The starting design was a 63-residue minibinder against an Hpt domain-containing protein from Arthrobacter.

Target sequence: MQQPILDRAAFSRLVTNLGSFERAASAVSDFTFRLDERILLIEHTVDGSDDHAWRSAVQGLRTAAATAGAGRIAATAAMLLEPGARDAHTARGLIDQLRSDGRVFTLAHSALREELAFASELTSRRRP

Starting binder sequence: MSREERVMRIFKKLQQYIPENSPYGKEMKDLKEKIKKNPSKESLLEALRKIYEIAEQVPEKEN

Folding the sequences together gives this model.
Amino acid sequence: MQQPILDRAAFSRLVTNLGSFERAASAVSDFTFRLDERILLIEHTVDGSDDHAWRSAVQGLRTAAATAGAGRIAATAAMLLEPGARDAHTARGLIDQLRSDGRVFTLAHSALREELAFASELTSRRRP
Amino acid sequence: MSREERVMRIFKKLQQYIPENSPYGKEMKDLKEKIKKNPSKESLLEALRKIYEIAEQVPEKEN
């Protein structure tokens, strides 16, 4: 059972919703740029007494990841919201998975951007 | 940095997550050599599509 690292359909919807490939790509790049910050917040709140801060941090990541097409990250964030997932051992494993999946997502997004740049270049080649 | 260099950099980083003796690891090596021997738009595009597919196969970390 695996959600996709990069959900291409979600990226396509983002292009439609934002009106351009460039805007969608920028939104995803912003997600990847802030991903470490989001994971650190989750890590910081896991041992704290503020359950609202914990749930808010995890839900924020889940929502941002789903929008960006990071399906596996969004699924892992959803697991962190389940009862008992805040257990330190369980949460640590899921946080480590978020970090690993984040690195792989960034690579997949980079490859997608290069592929789409090729497609744009090929479309421009209507010249004789 | 050229597109070839960017693609090869992505391969190098992704390979850290894929066992070299796996089918995907061998496929990555074959594509890398193909690009170095004959860098073309077709070979680079093939490699980019394969990077996306290979990224989906990266194992989850052990919990």
């Amino acid at each position: 059972m695996q959600q996709p690292i990069l959900d291409r359909a979600a990226f396509s919807r983002l292009v439609t919703n934002l009106g351009s490939f460039e805007r969608a790509a920028s939104a995803v790049s912003d997600f990847t740029f802030r991903l470490d910050e989001r994971i650190l917040l989750i890590e910081h709140t896991v041992d704290g007494s503020d359950d609202h801060a914990w749930r808010s941090a995890v839900q924020g990541l889940r929502t941002a990841a789903a929008t960006a097409g990071a399906g596996r990250i969004a699924a892992t964030a959803a697991m962190l919201l389940e009862p008992g997932a805040r257990d330190a051992h369980t949460a640590r494993g899921l946080i480590d998975q978020l970090r690993s999946d984040g690195r792989v997502f960034t690579l997949a997004h980079s490859a997608l951007r290069e592929e789409l740049a090729f497609a744009s270049e090929l479309t421009s080649r209507r010249r004789p | 940095m050229s597109r070839e260099e960017r693609v090869m950099r992505i391969f190098k980083k992704l390979q850290q997550y894929i066992p070299e003796n796996s089918p995907y690891g061998k496929e990555m090596k074959d594509l890398k050599e193909k690009i170095k021997k004959n860098p073309s738009k077709e070979s680079l595009l093939e490699a980019l599509r394969k990077i996306y597919e290979i990224a989906e196969q990266v194992p989850e970390k052990e919990n």

The binder laid helices 1 and 3 against a helical stretch of the target. On helix 1, binder I10, K13 and L14 gathered around target L107, while binder R3 and R6 formed salt bridges with target E114. Helix 3 covered target A111, E115 and F118 and reached across to the target's N-terminal loop and R72. All structures and binding effects here came from computation, and none was measured.

## Round 1: position 52

The first substitution was Y to Q at position 52, where the tyrosine lay against target L6 and R8 and hydrogen-bonded to the L6 backbone. The predicted effect on binding, judged against the starting design, was a large improvement, and the variant became the current lead.

The glutamine hydrogen-bonded to target R8 and E115 and touched A111 and L112. An amide can both accept and donate hydrogen bonds, which probably suited a site between oppositely charged side chains.

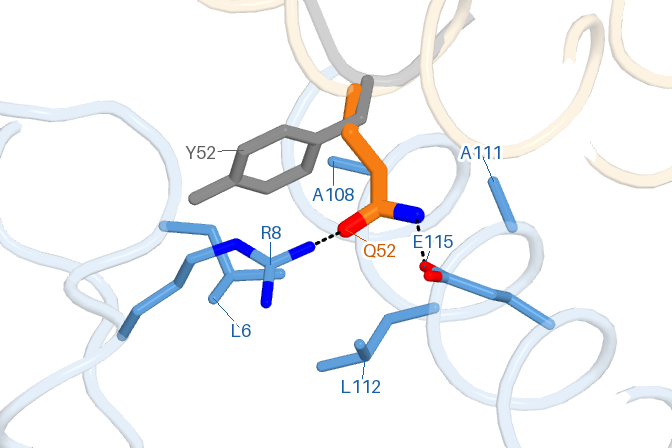
Y to Q at position 52, with the old side chain gray, the new one orange and target residues, including R8 and E115, blue. In every panel, a dashed line is a polar contact in that particular model; the text follows the consensus of the predictions, so the two can differ.

## Round 2: positions 6, 52 and 56

This round combined R to E at position 6, Q to M at position 52 and E to N at position 56. Binder R6 had paired with target E114, Q52 had bridged target R8 and E115, and E56 had bonded to the backbone of target I5 and L6. The variant was predicted to bind less avidly than the current lead and was dropped.

Binder N56 kept the backbone bonds, but M52 lost the glutamine's hydrogen bonds and E6 put a negative charge beside target E114. Either could have outweighed a new salt bridge between binder E60 and target R72.

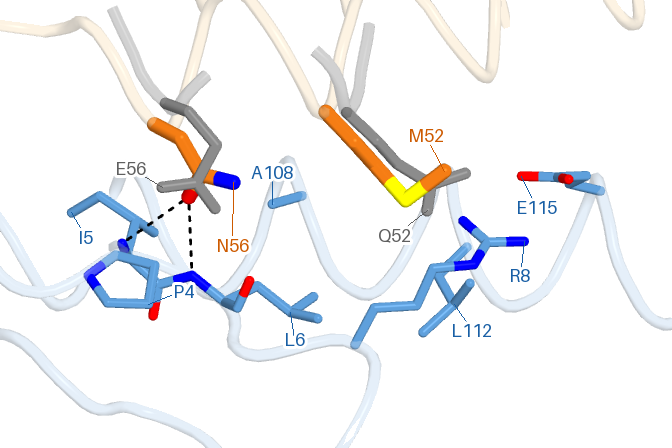
E to N at position 56 and Q to M at position 52, with target I5, L6, R8 and E115.

## Round 3: positions 51 and 58

The substitutions were I to L at position 51 and V to Q at position 58, whose original side chains rested on target A111 and V104, respectively. Of the current lead and this variant, the better predicted binder was the lead, by a wide margin.

Binder L51 only grazed target A111, and target V104 lost contact with both position 58 and Y17 of the binder. Poorer hydrophobic packing was a plausible cause, though the two substitutions could not be separated.

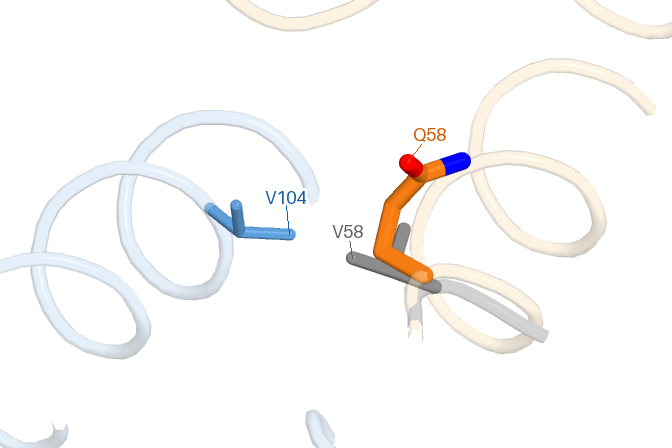
V to Q at position 58, with target V104.

## Round 4: positions 3, 14 and 51

Here R to K at position 3 and L to H at position 14 accompanied I to L at position 51. Binder R3 had paired with target E114 and E121, while L14 and I51 touched target L107 and A111, respectively. The computed effect was a reduction in binding, so the current lead stayed.

The lysine kept only the salt bridge to target E121, the more polar histidine still met L107, and the leucine again hardly reached A111. Any of these could have contributed.

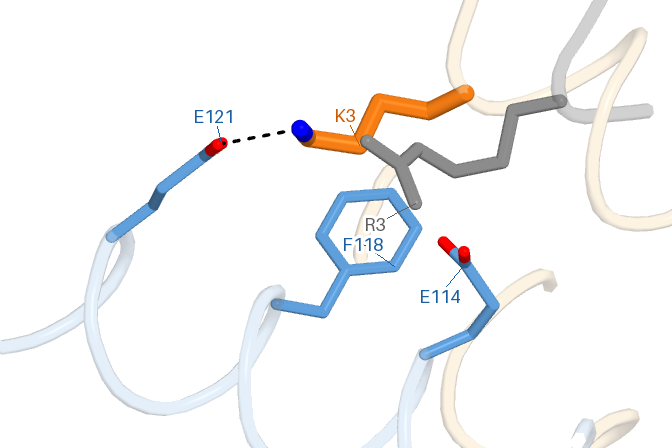
R to K at position 3, with target E114, F118 and E121.

## Round 5: positions 10, 18 and 60

Next came I to L at position 10, I to V at position 18 and E to A at position 60. Binder I10 sat against target L107 and S110, I18 had no consistent target contact, and E60 brushed target R72 and Q97. The variant was expected to bind more avidly than the current lead, and all three substitutions were carried forward.

Binder L10 added target A111 to its contacts, while V18 and A60 made little or no contact. A closer fit at position 10 may have helped, but that change was never tested alone.

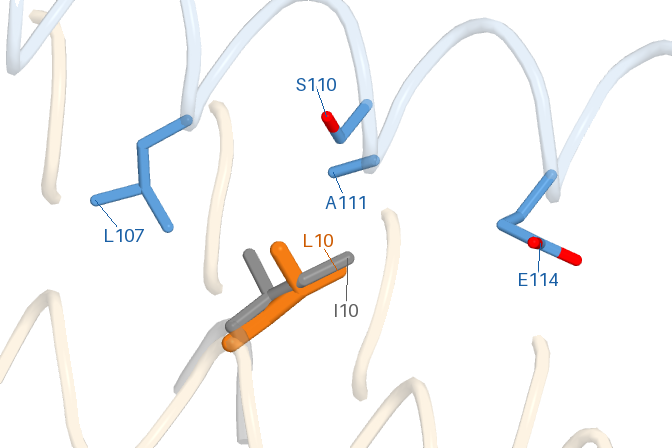
I to L at position 10, with target L107, S110, A111 and E114.

## Round 6: position 52

Q to N at position 52 shortened the side chain linking target R8 and E115. Between the variant and the current lead, the stronger modelled binder was the lead.

The asparagine made neither hydrogen bond and only skimmed its neighbours. The amide apparently needed glutamine's extra methylene to reach its partners.

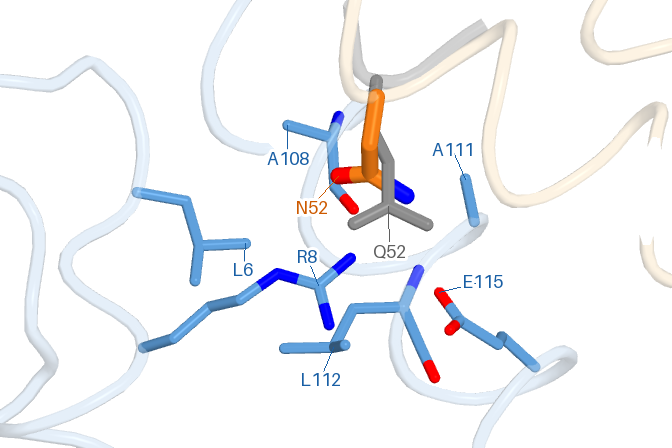
Q to N at position 52, with target R8, A111, L112 and E115.

## Round 7: position 41

K to F at position 41 replaced a lysine lying against target F118. Judged against the current lead, the predicted effect was weaker binding, and the substitution was not kept.

The phenylalanine touched target F118 and L122, while elsewhere binder R3 lost its salt bridge to target E114. That loss may have mattered, but the local contacts did not explain the result.

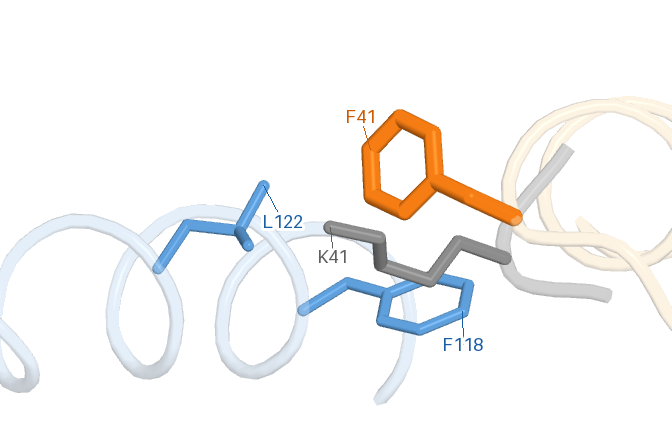
K to F at position 41, with target F118 and L122.

## Round 8: position 48

L to I at position 48 reshaped a side chain nestled among target A111, E114 and E115. The variant was predicted to bind less avidly than the current lead and was set aside.

The isoleucine kept those contacts and added target F118, while binder K41 came near the similarly charged target R125. That repulsion, or a poorer fit of a beta-branched residue in the helix, might have been responsible.

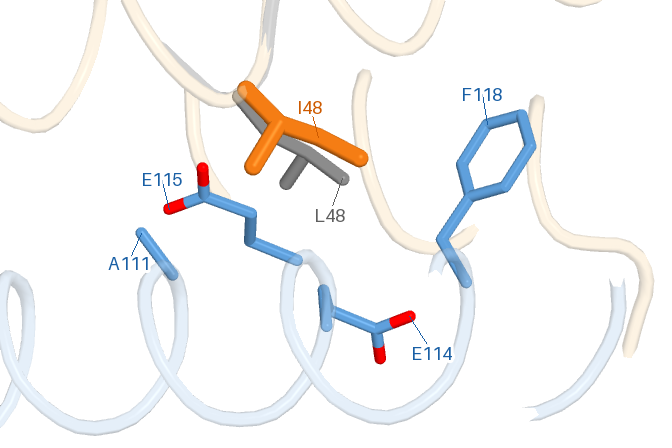
L to I at position 48, with target A111, E114, E115 and F118.

## Round 9: positions 45, 49 and 52

This round joined L to F at position 45, R to Q at position 49 and Q to M at position 52. All three old residues met target E115, through packing, a salt bridge and a hydrogen bond, respectively. Of the two designs, the current lead was by far the better predicted binder.

Binder F45 added a contact with target A119, but Q49 offered only a hydrogen bond and M52 only packing. Leaving target E115 with weaker polar partners was a likely cost.

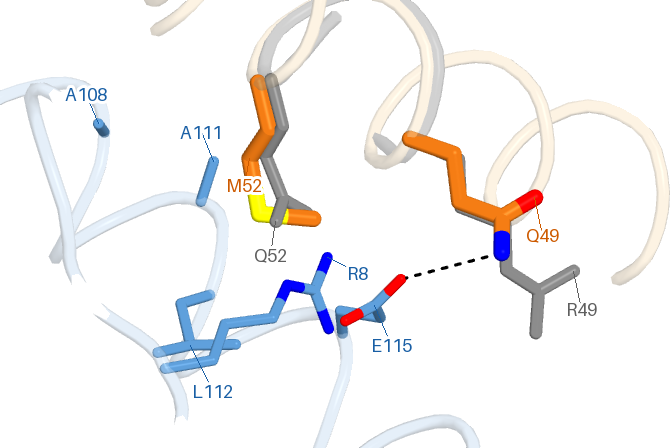
Q to M at position 52 and R to Q at position 49, with target R8, L112 and E115.

## Round 10: position 61

K to A at position 61 trimmed a side chain that touched target D96. The computed effect on binding was about neutral, and the current lead was retained.

The alanine made no lasting target contact, and binder L10 lost touch with target L107. The lysine's contact therefore seemed to contribute little.

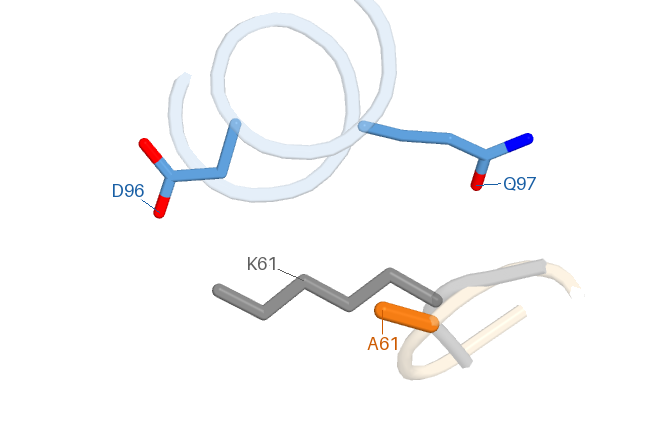
K to A at position 61, with target D96 and Q97.

## Round 11: positions 56 and 61

E to P at position 56 was paired with K to R at position 61. Binder E56 had hydrogen-bonded to the backbone of target I5 and L6, and binder K61 had touched target D96. The variant was expected to bind far less avidly than the current lead and was discarded.

The proline lost both bonds to the loop, and the arginine sat near the positive target R103. Binder Y17 also lost contact with target V104, and binder V58 its backbone bond to target R72. Proline may have disturbed helix 3, though charge repulsion could have shared the blame.

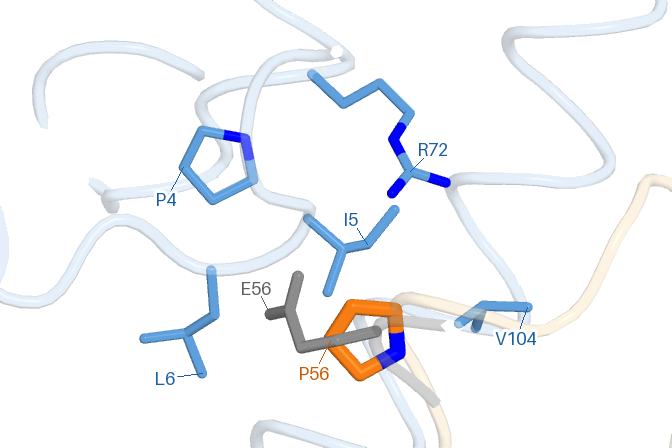
E to P at position 56, with target P4, I5, L6 and R72.

## Round 12: positions 6 and 17

The substitutions were R to H at position 6 and Y to D at position 17. The arginine had formed a salt bridge with target E114, and the tyrosine had covered target V104. In predicted binding, the current lead was much the better of the pair.

The histidine touched target E114 without a salt bridge, while the aspartate gained one to target R103 and still met V104. The new pairing apparently could not offset losing the arginine, the aromatic ring or both.

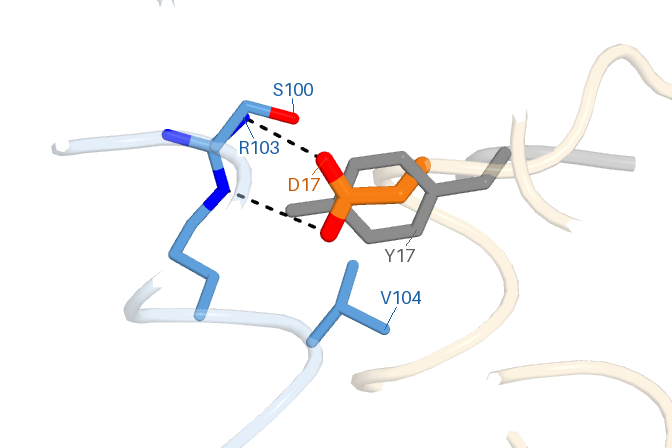
Y to D at position 17, with target S100, R103 and V104.

## Round 13: positions 41 and 62

K to D at position 41 came with E to N at position 62. The lysine had rested on target F118, and the glutamate had no regular target partner. The predicted effect on binding was an improvement, making this variant the current lead.

Binder D41 touched target F118 and L122 and formed a salt bridge with R125, while binder N62 made no stable contact. Phenylalanine had also reached L122 without benefit, so the negative charge was the likelier explanation, although it was not tested alone.

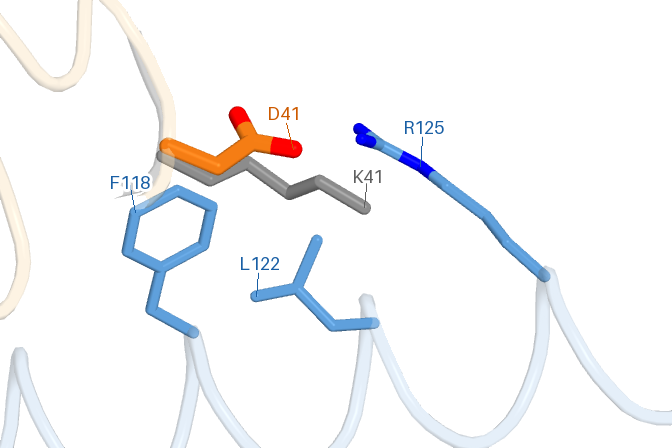
K to D at position 41, with target F118, L122 and R125.

## Round 14: position 59

P to A at position 59 replaced a helix 3 proline that scarcely met target R72. The variant was predicted to bind more avidly than the current lead and took its place.

The alanine settled against target I5, and its backbone bonded to target R72 in place of those of binder E56 and V58. Binder N62 also gained a hydrogen bond to target S100. Removing the proline probably let this end of the helix sit more favorably.

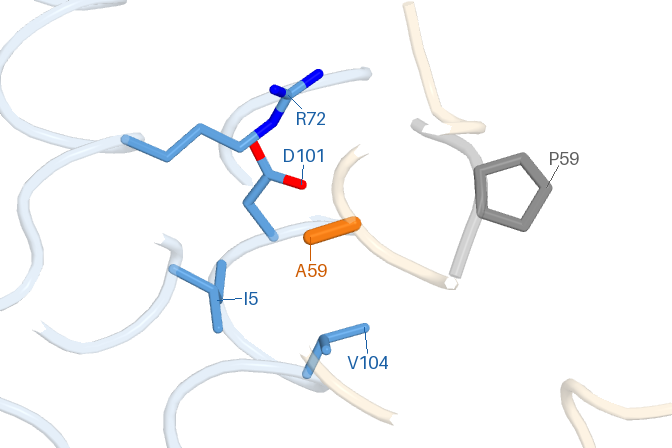
P to A at position 59, with the old binder laid onto the new pose beside target I5, R72, D101 and V104.

## Round 15: position 17

Y to M at position 17 exchanged the ring on target V104 for a flexible side chain. Of the two designs, the better computed binder was the current lead, so the tyrosine stayed.

The methionine touched target R103, V104 and L107, so lost contacts did not explain the outcome. The site may have preferred a rigid aromatic ring, which would also fit the earlier aspartate variant.

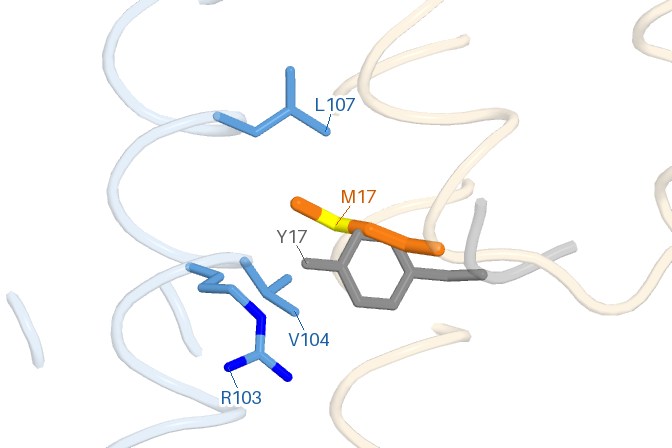
Y to M at position 17, with target R103, V104 and L107.

## Round 16: position 63

N to S at position 63 altered the binder's C-terminal residue, which hydrogen-bonded to target Q2. The modelled effect on binding was about neutral, and the current lead stood.

The serine also bonded to target Q2, suggesting that either small polar side chain could serve.

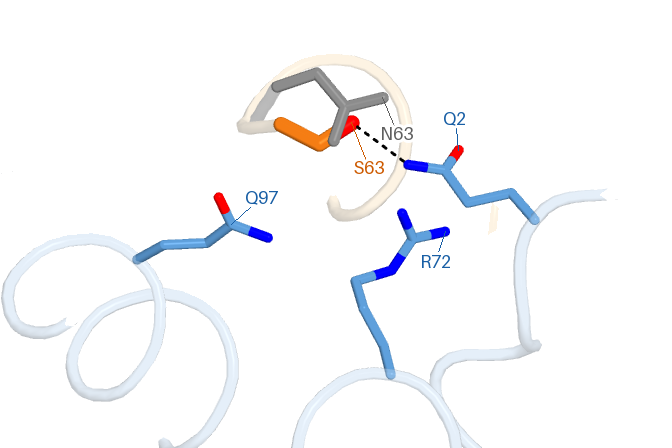
N to S at position 63, with target Q2, R72 and Q97.

## The resulting design

The best design overall came from round 14 and was predicted to bind far better than the start, with a confidently modelled interface. It carried the new residues L10, V18, D41, Q52, A59, A60 and N62.

Final binder sequence: MSREERVMRLFKKLQQYVPENSPYGKEMKDLKEKIKKNPSDESLLEALRKIQEIAEQVAAKNN

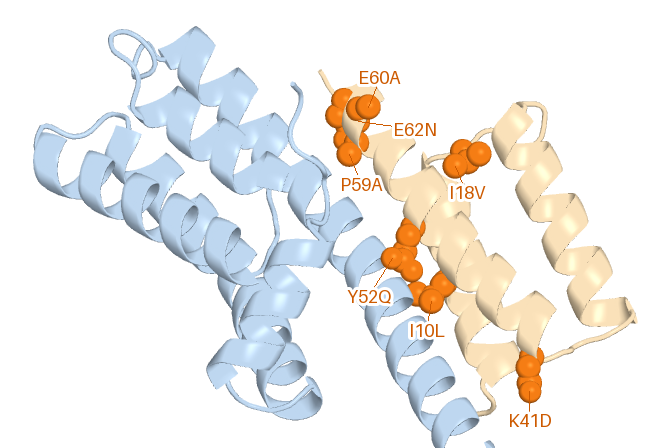
The whole final complex, with the target pale blue, the binder pale orange and side chains that differ from the start as orange spheres.

## What the target wanted from a binder

The predictions favored a hydrophobic strip along the target's helix, with binder Y17 on target V104, binder L10 and L14 on target L107, binder L48 and I51 on target A111, and binder L44 and L45 on target F118. Shape appeared to matter, since isoleucine at 48 and methionine at 17 each fared worse, as did both combinations containing leucine at 51.

Around that strip they favored matched polar partners, most clearly glutamine at 52, long enough to join target R8 and E115 where tyrosine and asparagine did not. The best design kept arginines at 3, 6 and 49 facing target E114, E115 and E121, and glutamate at 56 against the target's N-terminal backbone. Alanine was preferred to proline at 59. Aspartate at 41 looked useful, although its salt bridge to target R125 was absent from the final model, while positions 61 and 63 tolerated alanine and serine, respectively.

The predictions argued against prolines near the C-terminal end of helix 3 and phenylalanine at 41. Less directly, the combined substitutions argued against placing like charges across the interface or removing the partners of target E114 and E115.